A nanobody against putative xanthine dehydrogenase subunit A

The starting design is a 119-residue nanobody that sits mainly against a helix of putative xanthine dehydrogenase subunit A from Bacillota. All structures and binding effects described here come from computation, not experiment.

Target sequence: MDDRMVQAVYDVQQSGAQAALVSIIATRGSTPRKAGAQMLVYRDGRVIGTIGGGCAEAEVRVQALTALDDNRCFTYRVLMTGETAANEGMACGGMMEVFVQVV

Starting nanobody: EVQLVESGGGLVQPGRSLTLSCAASGFTLSSKVMGWYRQAPGKQRELVAAIAVDVKLYADSVKGRFTISRDNAKNSIYLQMNSLRPEDTALYYCARISGGYSFTSPTVWGQGTQVTVSS

The predicted pose of the binder on its target:
Amino acid sequence: MDDRMVQAVYDVQQSGAQAALVSIIATRGSTPRKAGAQMLVYRDGRVIGTIGGGCAEAEVRVQALTALDDNRCFTYRVLMTGETAANEGMACGGMMEVFVQVV
Amino acid sequence: EVQLVESGGGLVQPGRSLTLSCAASGFTLSSKVMGWYRQAPGKQRELVAAIAVDVKLYADSVKGRFTISRDNAKNSIYLQMNSLRPEDTALYYCARISGGYSFTSPTVWGQGTQVTVSS
Repeated sequence: MDDRMVQAVYDVQQSGAQAALVSIIATRGSTPRKAGAQMLVYRDGRVIGTIGGGCAEAEVRVQALTALDDNRCFTYRVLMTGETAANEGMACGGMMEVFVQVV
Repeated sequence: EVQLVESGGGLVQPGRSLTLSCAASGFTLSSKVMGWYRQAPGKQRELVAAIAVDVKLYADSVKGRFTISRDNAKNSIYLQMNSLRPEDTALYYCARISGGYSFTSPTVWGQGTQVTVSS
């Protein structure tokens, strides 16, 4: 976690703001980011960090917002399709697994 | 009481367009993750599109043809369906989405609106 992310998480915890922290815990195939990459998703949709961009990141941002709605932590597996992977610069069939937690 | 009411389905020819509407009551949908699902005969219900704040998701089979949108003033979401194909024939449901389950277990459903694409 880089210094910006550490500070953002701390600020959320101190302010009582609502955010979900997303961390890549596993990857297979070609992905833009590797395990350990993180993204912080706020209730209003703002994001700090990235897990690779594109449709995969959009899908995980939606999951992060549901985690806030449900007040739940969970893992989630997102698969890259051939079309999606090509559009986002990933190899066909890439996969990542993320941990989504409310902070 | 929380309710979702779909409308706008019908019988259309391939290549034509339809717009589905879903009105929410009993909650403010702009603060929730919402989506459209469909169920074809003999198939499992599948996510078609989802909207969360400014993020939109689409099933691969509908990308470039379908557009989800939200009108917060009307507490409603819409699905613009262009270039319809016979494979799009299904009962379409509006839903409030719960996460972590690959979008298979929404918390609130509407009754559905039928879309039939046939020559």

Numbering runs sequentially along each chain, not by an antibody scheme. The binder's Val33, in CDR1, rests on target Leu65 and Thr66. In CDR2, Ala52, Val55 and Leu57 cover the helix around target Val62, Asp54 pairs with target Arg61, and Val53 reaches a neighboring loop. CDR3 supplies hydrogen bonds from Ser98, Gly99 and Gly100, and lays Phe103 across target Glu59, Val62 and Gln63. Each candidate mutates the best binder so far, called the reference, and is compared with it.

Candidate Val53→Ile is predicted to lower affinity. Valine lies against Asp44 in the target loop, while the isoleucine candidate cannot be placed reliably. There may be little room for an extra carbon.

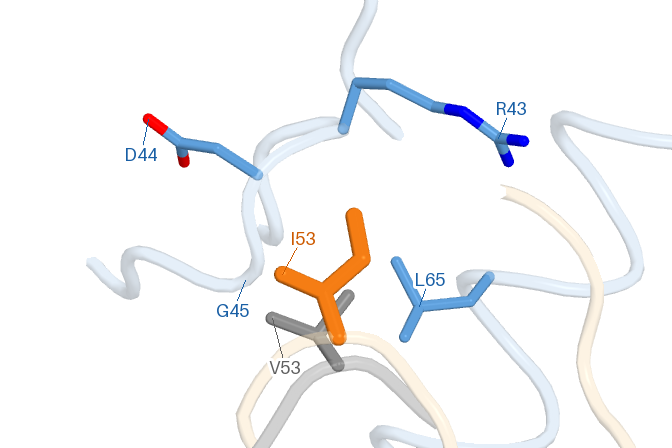
Val53→Ile, with the old side chain in gray, the new one in orange, and target Arg43, Asp44, Gly45 and Leu65 in blue. Here and below, any dashes link polar atoms that lie close in one sampled model; the description keeps to bonds found in a majority of the models.

Gly99→Thr is worth a look, because it impairs modelled binding. The glycine backbone hydrogen-bonds to target Thr66 and Arg72, and with threonine no dependable complex emerges. A side chain may block this close approach or restrict the loop's shape.

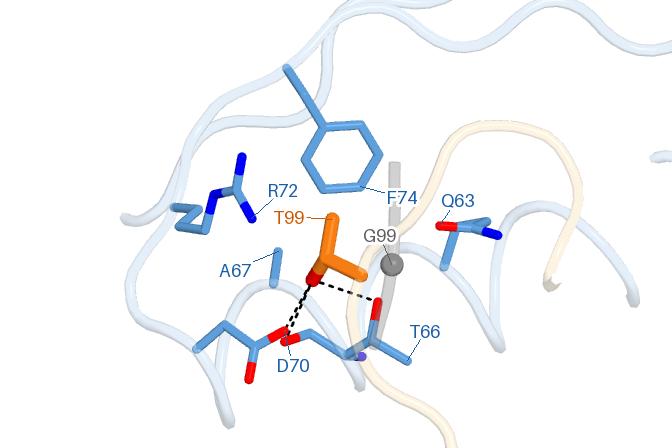
Gly99→Thr beside target Thr66, Asp70 and Arg72.

With Tyr101→Arg/Ser102→Thr, the binder is expected to perform like the reference. Neither tyrosine nor arginine keeps a steady hold on the target, and threonine loses only serine's faint touch on target Tyr76. These CDR3 side chains appear peripheral.

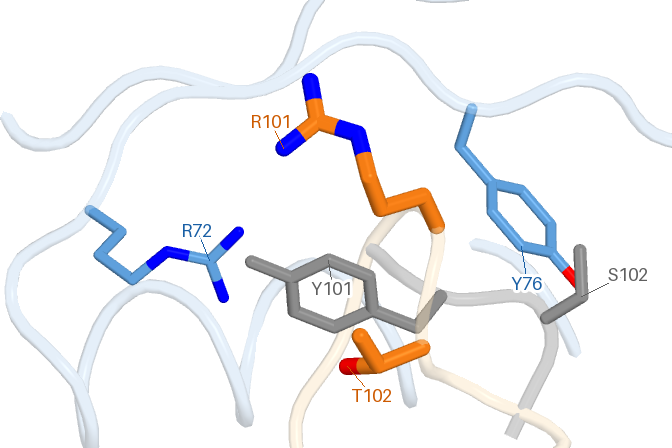
Tyr101→Arg/Ser102→Thr with target Arg72 and Tyr76.

Gly99→Ile/Tyr101→Gln is computed to be unfavorable for binding. The binder's placement, previously supported by the Gly99 backbone bonds, becomes uncertain. Since Tyr101 has no lasting contact, losing glycine is the likelier cause, though the pair cannot prove it.

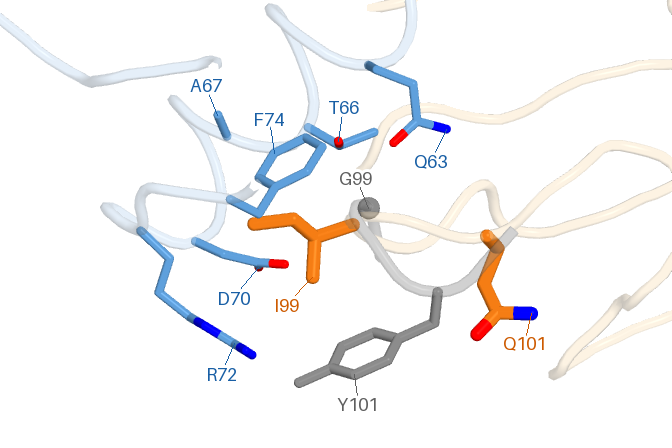
Gly99→Ile/Tyr101→Gln with target Thr66, Asp70 and Arg72.

Candidate Ser102→Gly is predicted to preserve affinity. Serine grazes target Tyr76, and glycine grazes both Tyr76 and Gln63, suggesting that the hydroxyl contributes little. The starting design remains the reference.

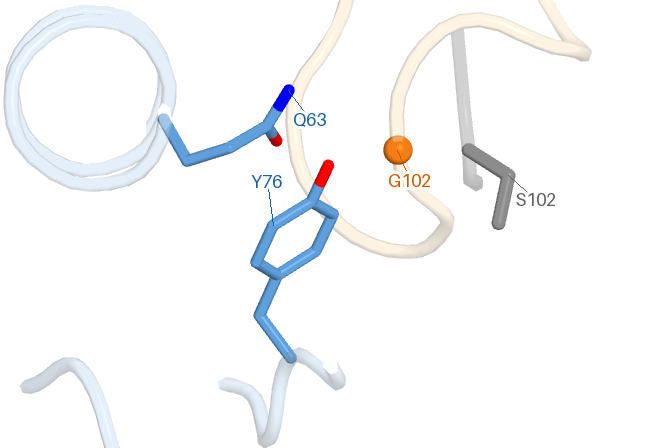
Ser102→Gly near target Gln63 and Tyr76.

Asp54→Gly/Tyr101→Arg deserves a look, because it improves modelled binding. The salt bridge from position 54 to target Arg61 gives way to a backbone hydrogen bond, and binder Val53 gains packing against target Gly45. Position 101 still has no steady partner. Glycine may let CDR2 settle closer, but neither mutation is tested alone. Both pass into the new reference.

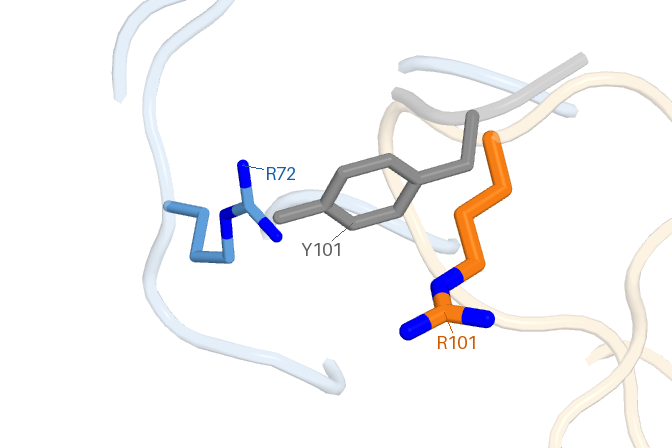
The Tyr101→Arg mutation with target Arg72.

With Val53→Tyr/Leu57→Tyr, the binder is expected to fall far short of the reference. Val53 fits against target Asp44 and Gly45, and Leu57 against target Ala58, Glu59 and Val62. The tyrosines yield no trustworthy arrangement, perhaps because one or both rings are too bulky.

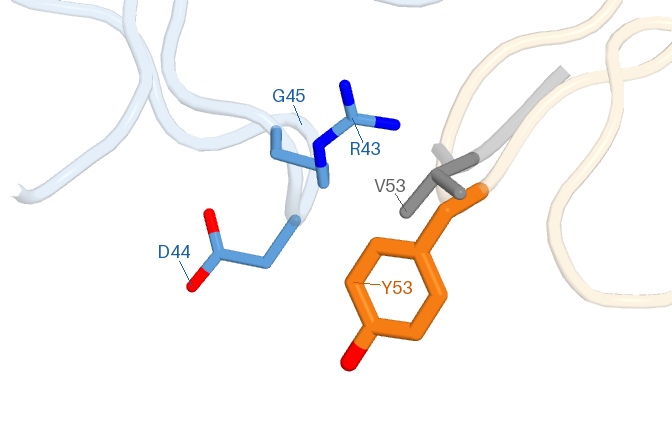
Val53→Tyr beside target Arg43, Asp44 and Gly45.

Val55→Asp/Gly99→Ser is computed to be strongly unfavorable. In the reference, Val55 covers target Ala58, Arg61 and Val62, and the Gly99 backbone now bonds to target Asp70. The candidate has no reliable placement. Burying a charge against nonpolar atoms could be costly, as could losing glycine.

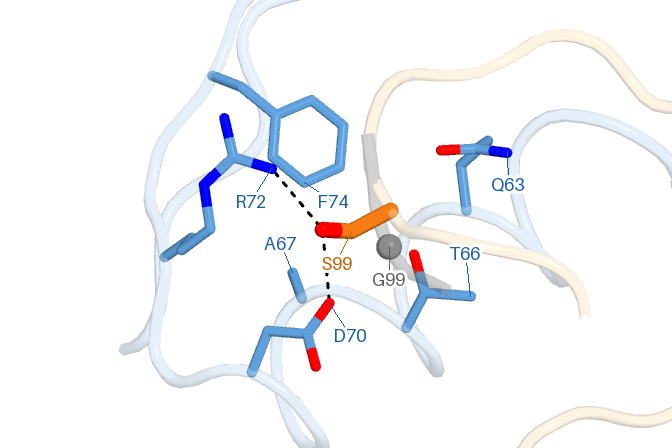
Gly99→Ser beside target Thr66, Asp70 and Arg72.

Candidate Val53→Met/Ala59→Asn is predicted to lower affinity sharply. Binder Ala59 has no stable contact, whereas Val53 meets the target loop. Methionine may be too long there, but the complex is too uncertain to show which mutation matters.

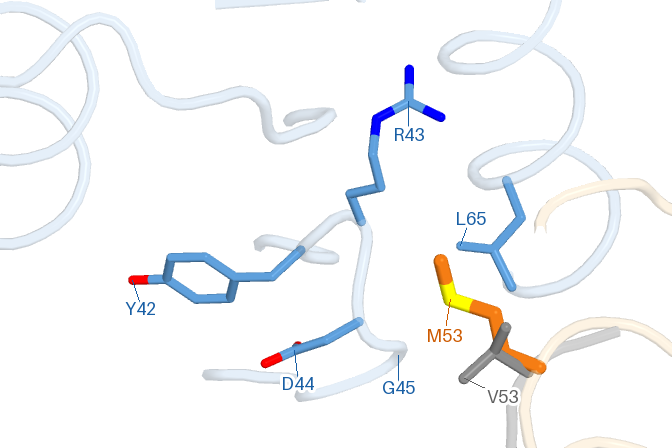
Val53→Met, laid onto the earlier design's pose, with target Arg43, Asp44 and Gly45.

Val53→Tyr/Ala59→Ser merits attention, because it greatly impairs modelled binding. Valine's fit against target Asp44 and Gly45 again gives way to an unresolved complex. Every larger residue tried at position 53 accompanies a loss, which suggests crowding, although serine may contribute here.

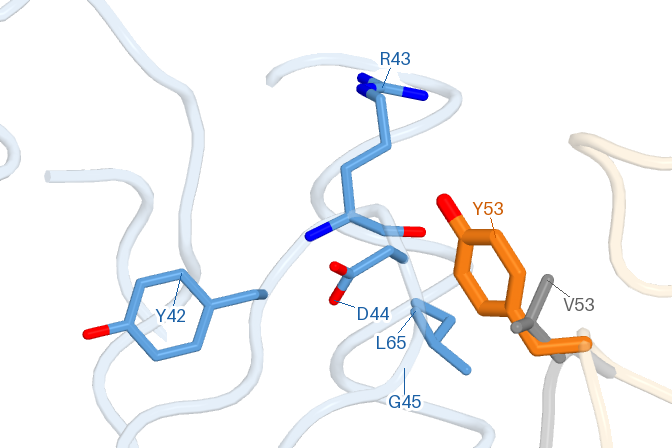
Val53→Tyr, superimposed on the earlier design's pose, with target Arg43, Asp44 and Gly45.

With Ile97→Phe/Ser98→Thr, the binder is expected to underperform the reference. In CDR3, phenylalanine presses on target Val62 and Thr66, where isoleucine only brushes Thr66. However, threonine trades serine's hydrogen bond to target Asp70 for glancing contact with Asp70 and Arg72, and binder Phe103 loses its packing against target Val62. The added contact apparently fails to repay these losses.

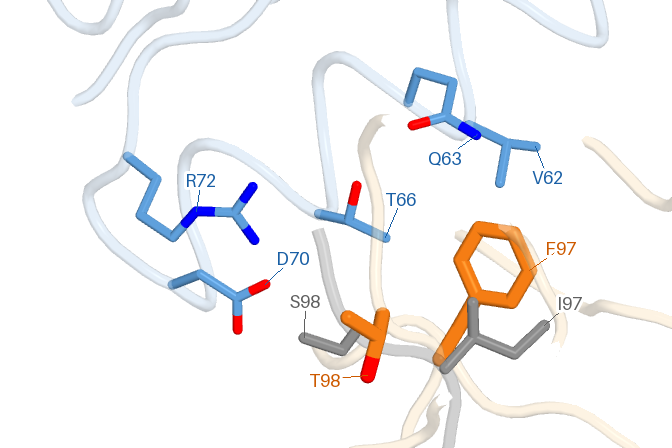
Ile97→Phe/Ser98→Thr with target Val62, Thr66, Asp70 and Arg72.

Ala52→Ile is computed to be highly unfavorable. This CDR2 alanine only lightly touches target Val62 and Leu65 in the reference, yet isoleucine leaves no convincing complex. A light contact need not mean spare room, and the branched side chain probably crowds the helix.

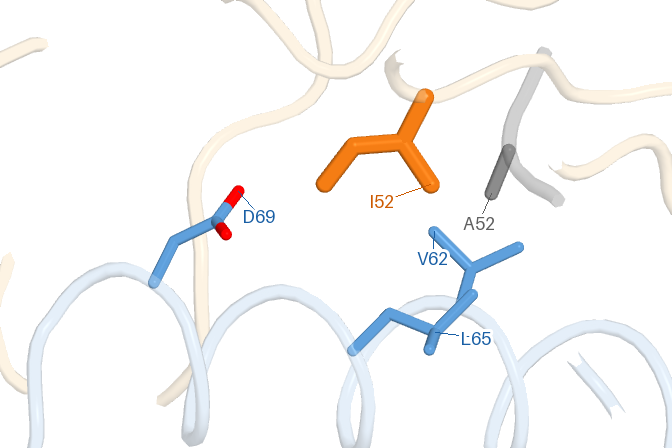
Ala52→Ile beside target Val62, Leu65 and Asp69.

Candidate Ser98→Arg is predicted to enhance affinity. Serine's hydrogen bond to target Asp70 disappears, and arginine sits near the likewise positive target Arg72. Like charges normally repel, so the contacts do not explain the gain. Arg98 joins the reference.

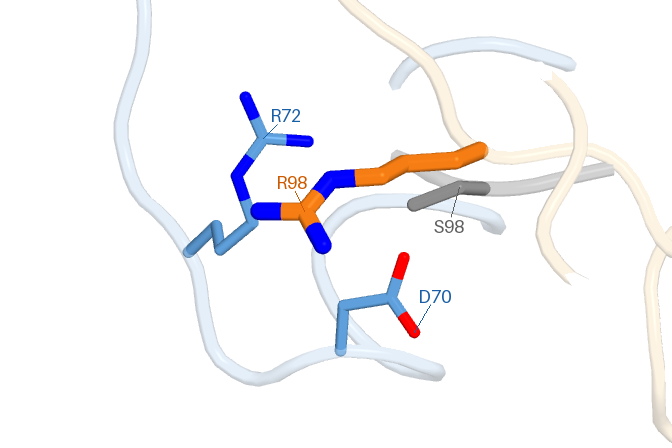
Ser98→Arg with target Asp70 and Arg72.

Arg98→Leu/Gly99→Glu is worth examining, because it severely impairs modelled binding. In the reference, Arg98 lies near target Arg72, to which the Gly99 backbone bonds. The candidate cannot be positioned with confidence. This fits the earlier glycine replacements, though leucine may also suit the polar patch poorly.

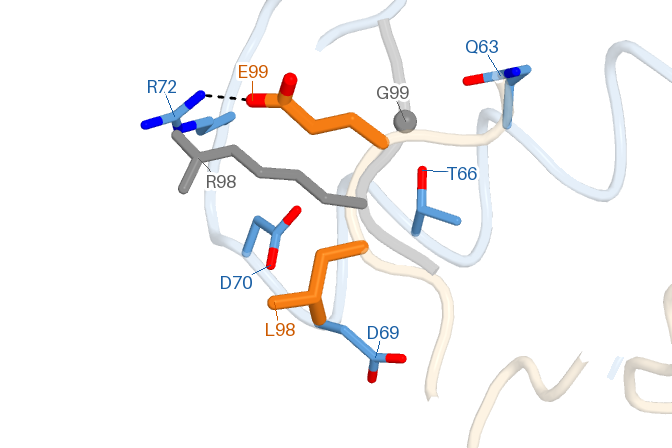
Arg98→Leu/Gly99→Glu with target Thr66, Asp69, Asp70 and Arg72.

With Ser31→Asn/Arg98→Ser, the binder is expected to trail the reference. In CDR1, Ser31 skims target Asp69, while asparagine skims Arg43 as well. Ser98 recovers its bond to target Asp70. Restoring serine alone would recreate the previous, lower-ranked reference, so the loss need not come from asparagine.

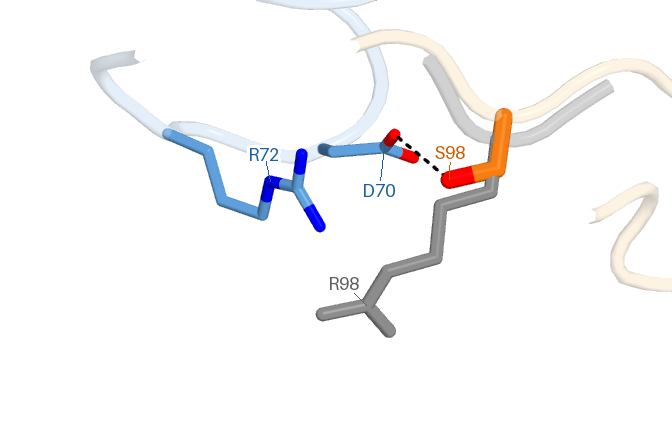
Arg98→Ser with target Asp70 and Arg72.

Arg98→Ser/Pro106→Ala is computed to be favorable for binding and becomes the reference. Ser98 replaces the like-charge pairing with hydrogen bonds to target Asp70 and Arg72, and binder Ile97 settles onto target Thr66. Neither proline nor alanine at 106 keeps contact with the target. Yet Pro106→Ala is all that separates this candidate from the lower-ranked Asp54→Gly/Tyr101→Arg design, so it earns the credit for that difference. Removing proline's backbone constraint may help CDR3 seat itself.

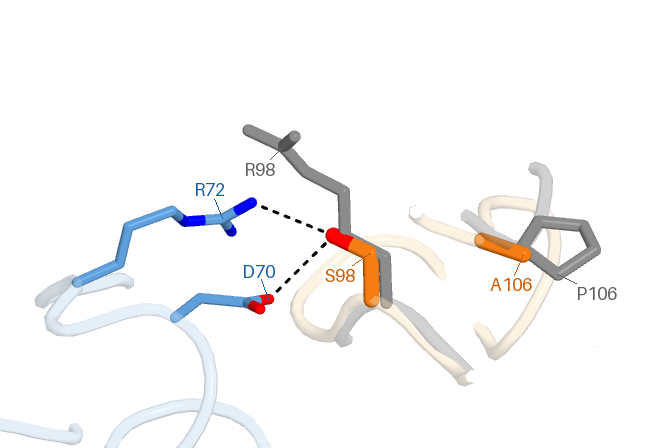
Arg98→Ser/Pro106→Ala with target Asp70 and Arg72.

The best design overall carries Asp54→Gly/Tyr101→Arg/Pro106→Ala, with the original serine back at position 98. Its predicted binding is far better than that of the start, and its interface is modelled with confidence.

Final nanobody: EVQLVESGGGLVQPGRSLTLSCAASGFTLSSKVMGWYRQAPGKQRELVAAIAVGVKLYADSVKGRFTISRDNAKNSIYLQMNSLRPEDTALYYCARISGGRSFTSATVWGQGTQVTVSS

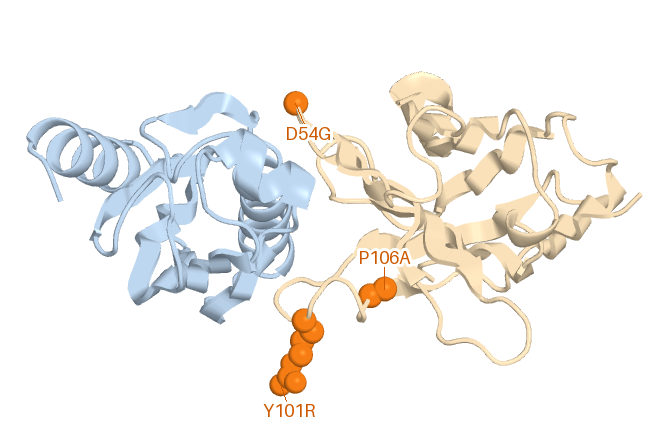
The final complex, with the target in pale blue, the binder in pale orange and side chains that differ from the start as orange spheres.

The predictions favor a binder that covers the target helix with nonpolar side chains: Val33 on target Leu65 and Thr66, Ile97 on Thr66, and Val55, Leu57 and Phe103 around target Val62. Hydrogen bonds surround this patch, running from the backbones of binder Val33, Gly54, Gly99 and Gly100 to target Asp69, Arg61, Arg72 and Gln63, respectively. At binder position 98, serine suits target Asp70 and Arg72, although arginine ranks higher while Pro106 is present. Positions 101 and 102 tolerate some change, and alanine at 106 appears to help indirectly.

The predictions argue against enlarging binder Ala52 or Val53 and against giving Gly99 a side chain. Less certainly, because the evidence comes from paired mutations, they disfavor a negative charge at 55 and aromatic rings at 57 or 97. Above all, they favor compact residues where the binder's loops run closest to the target.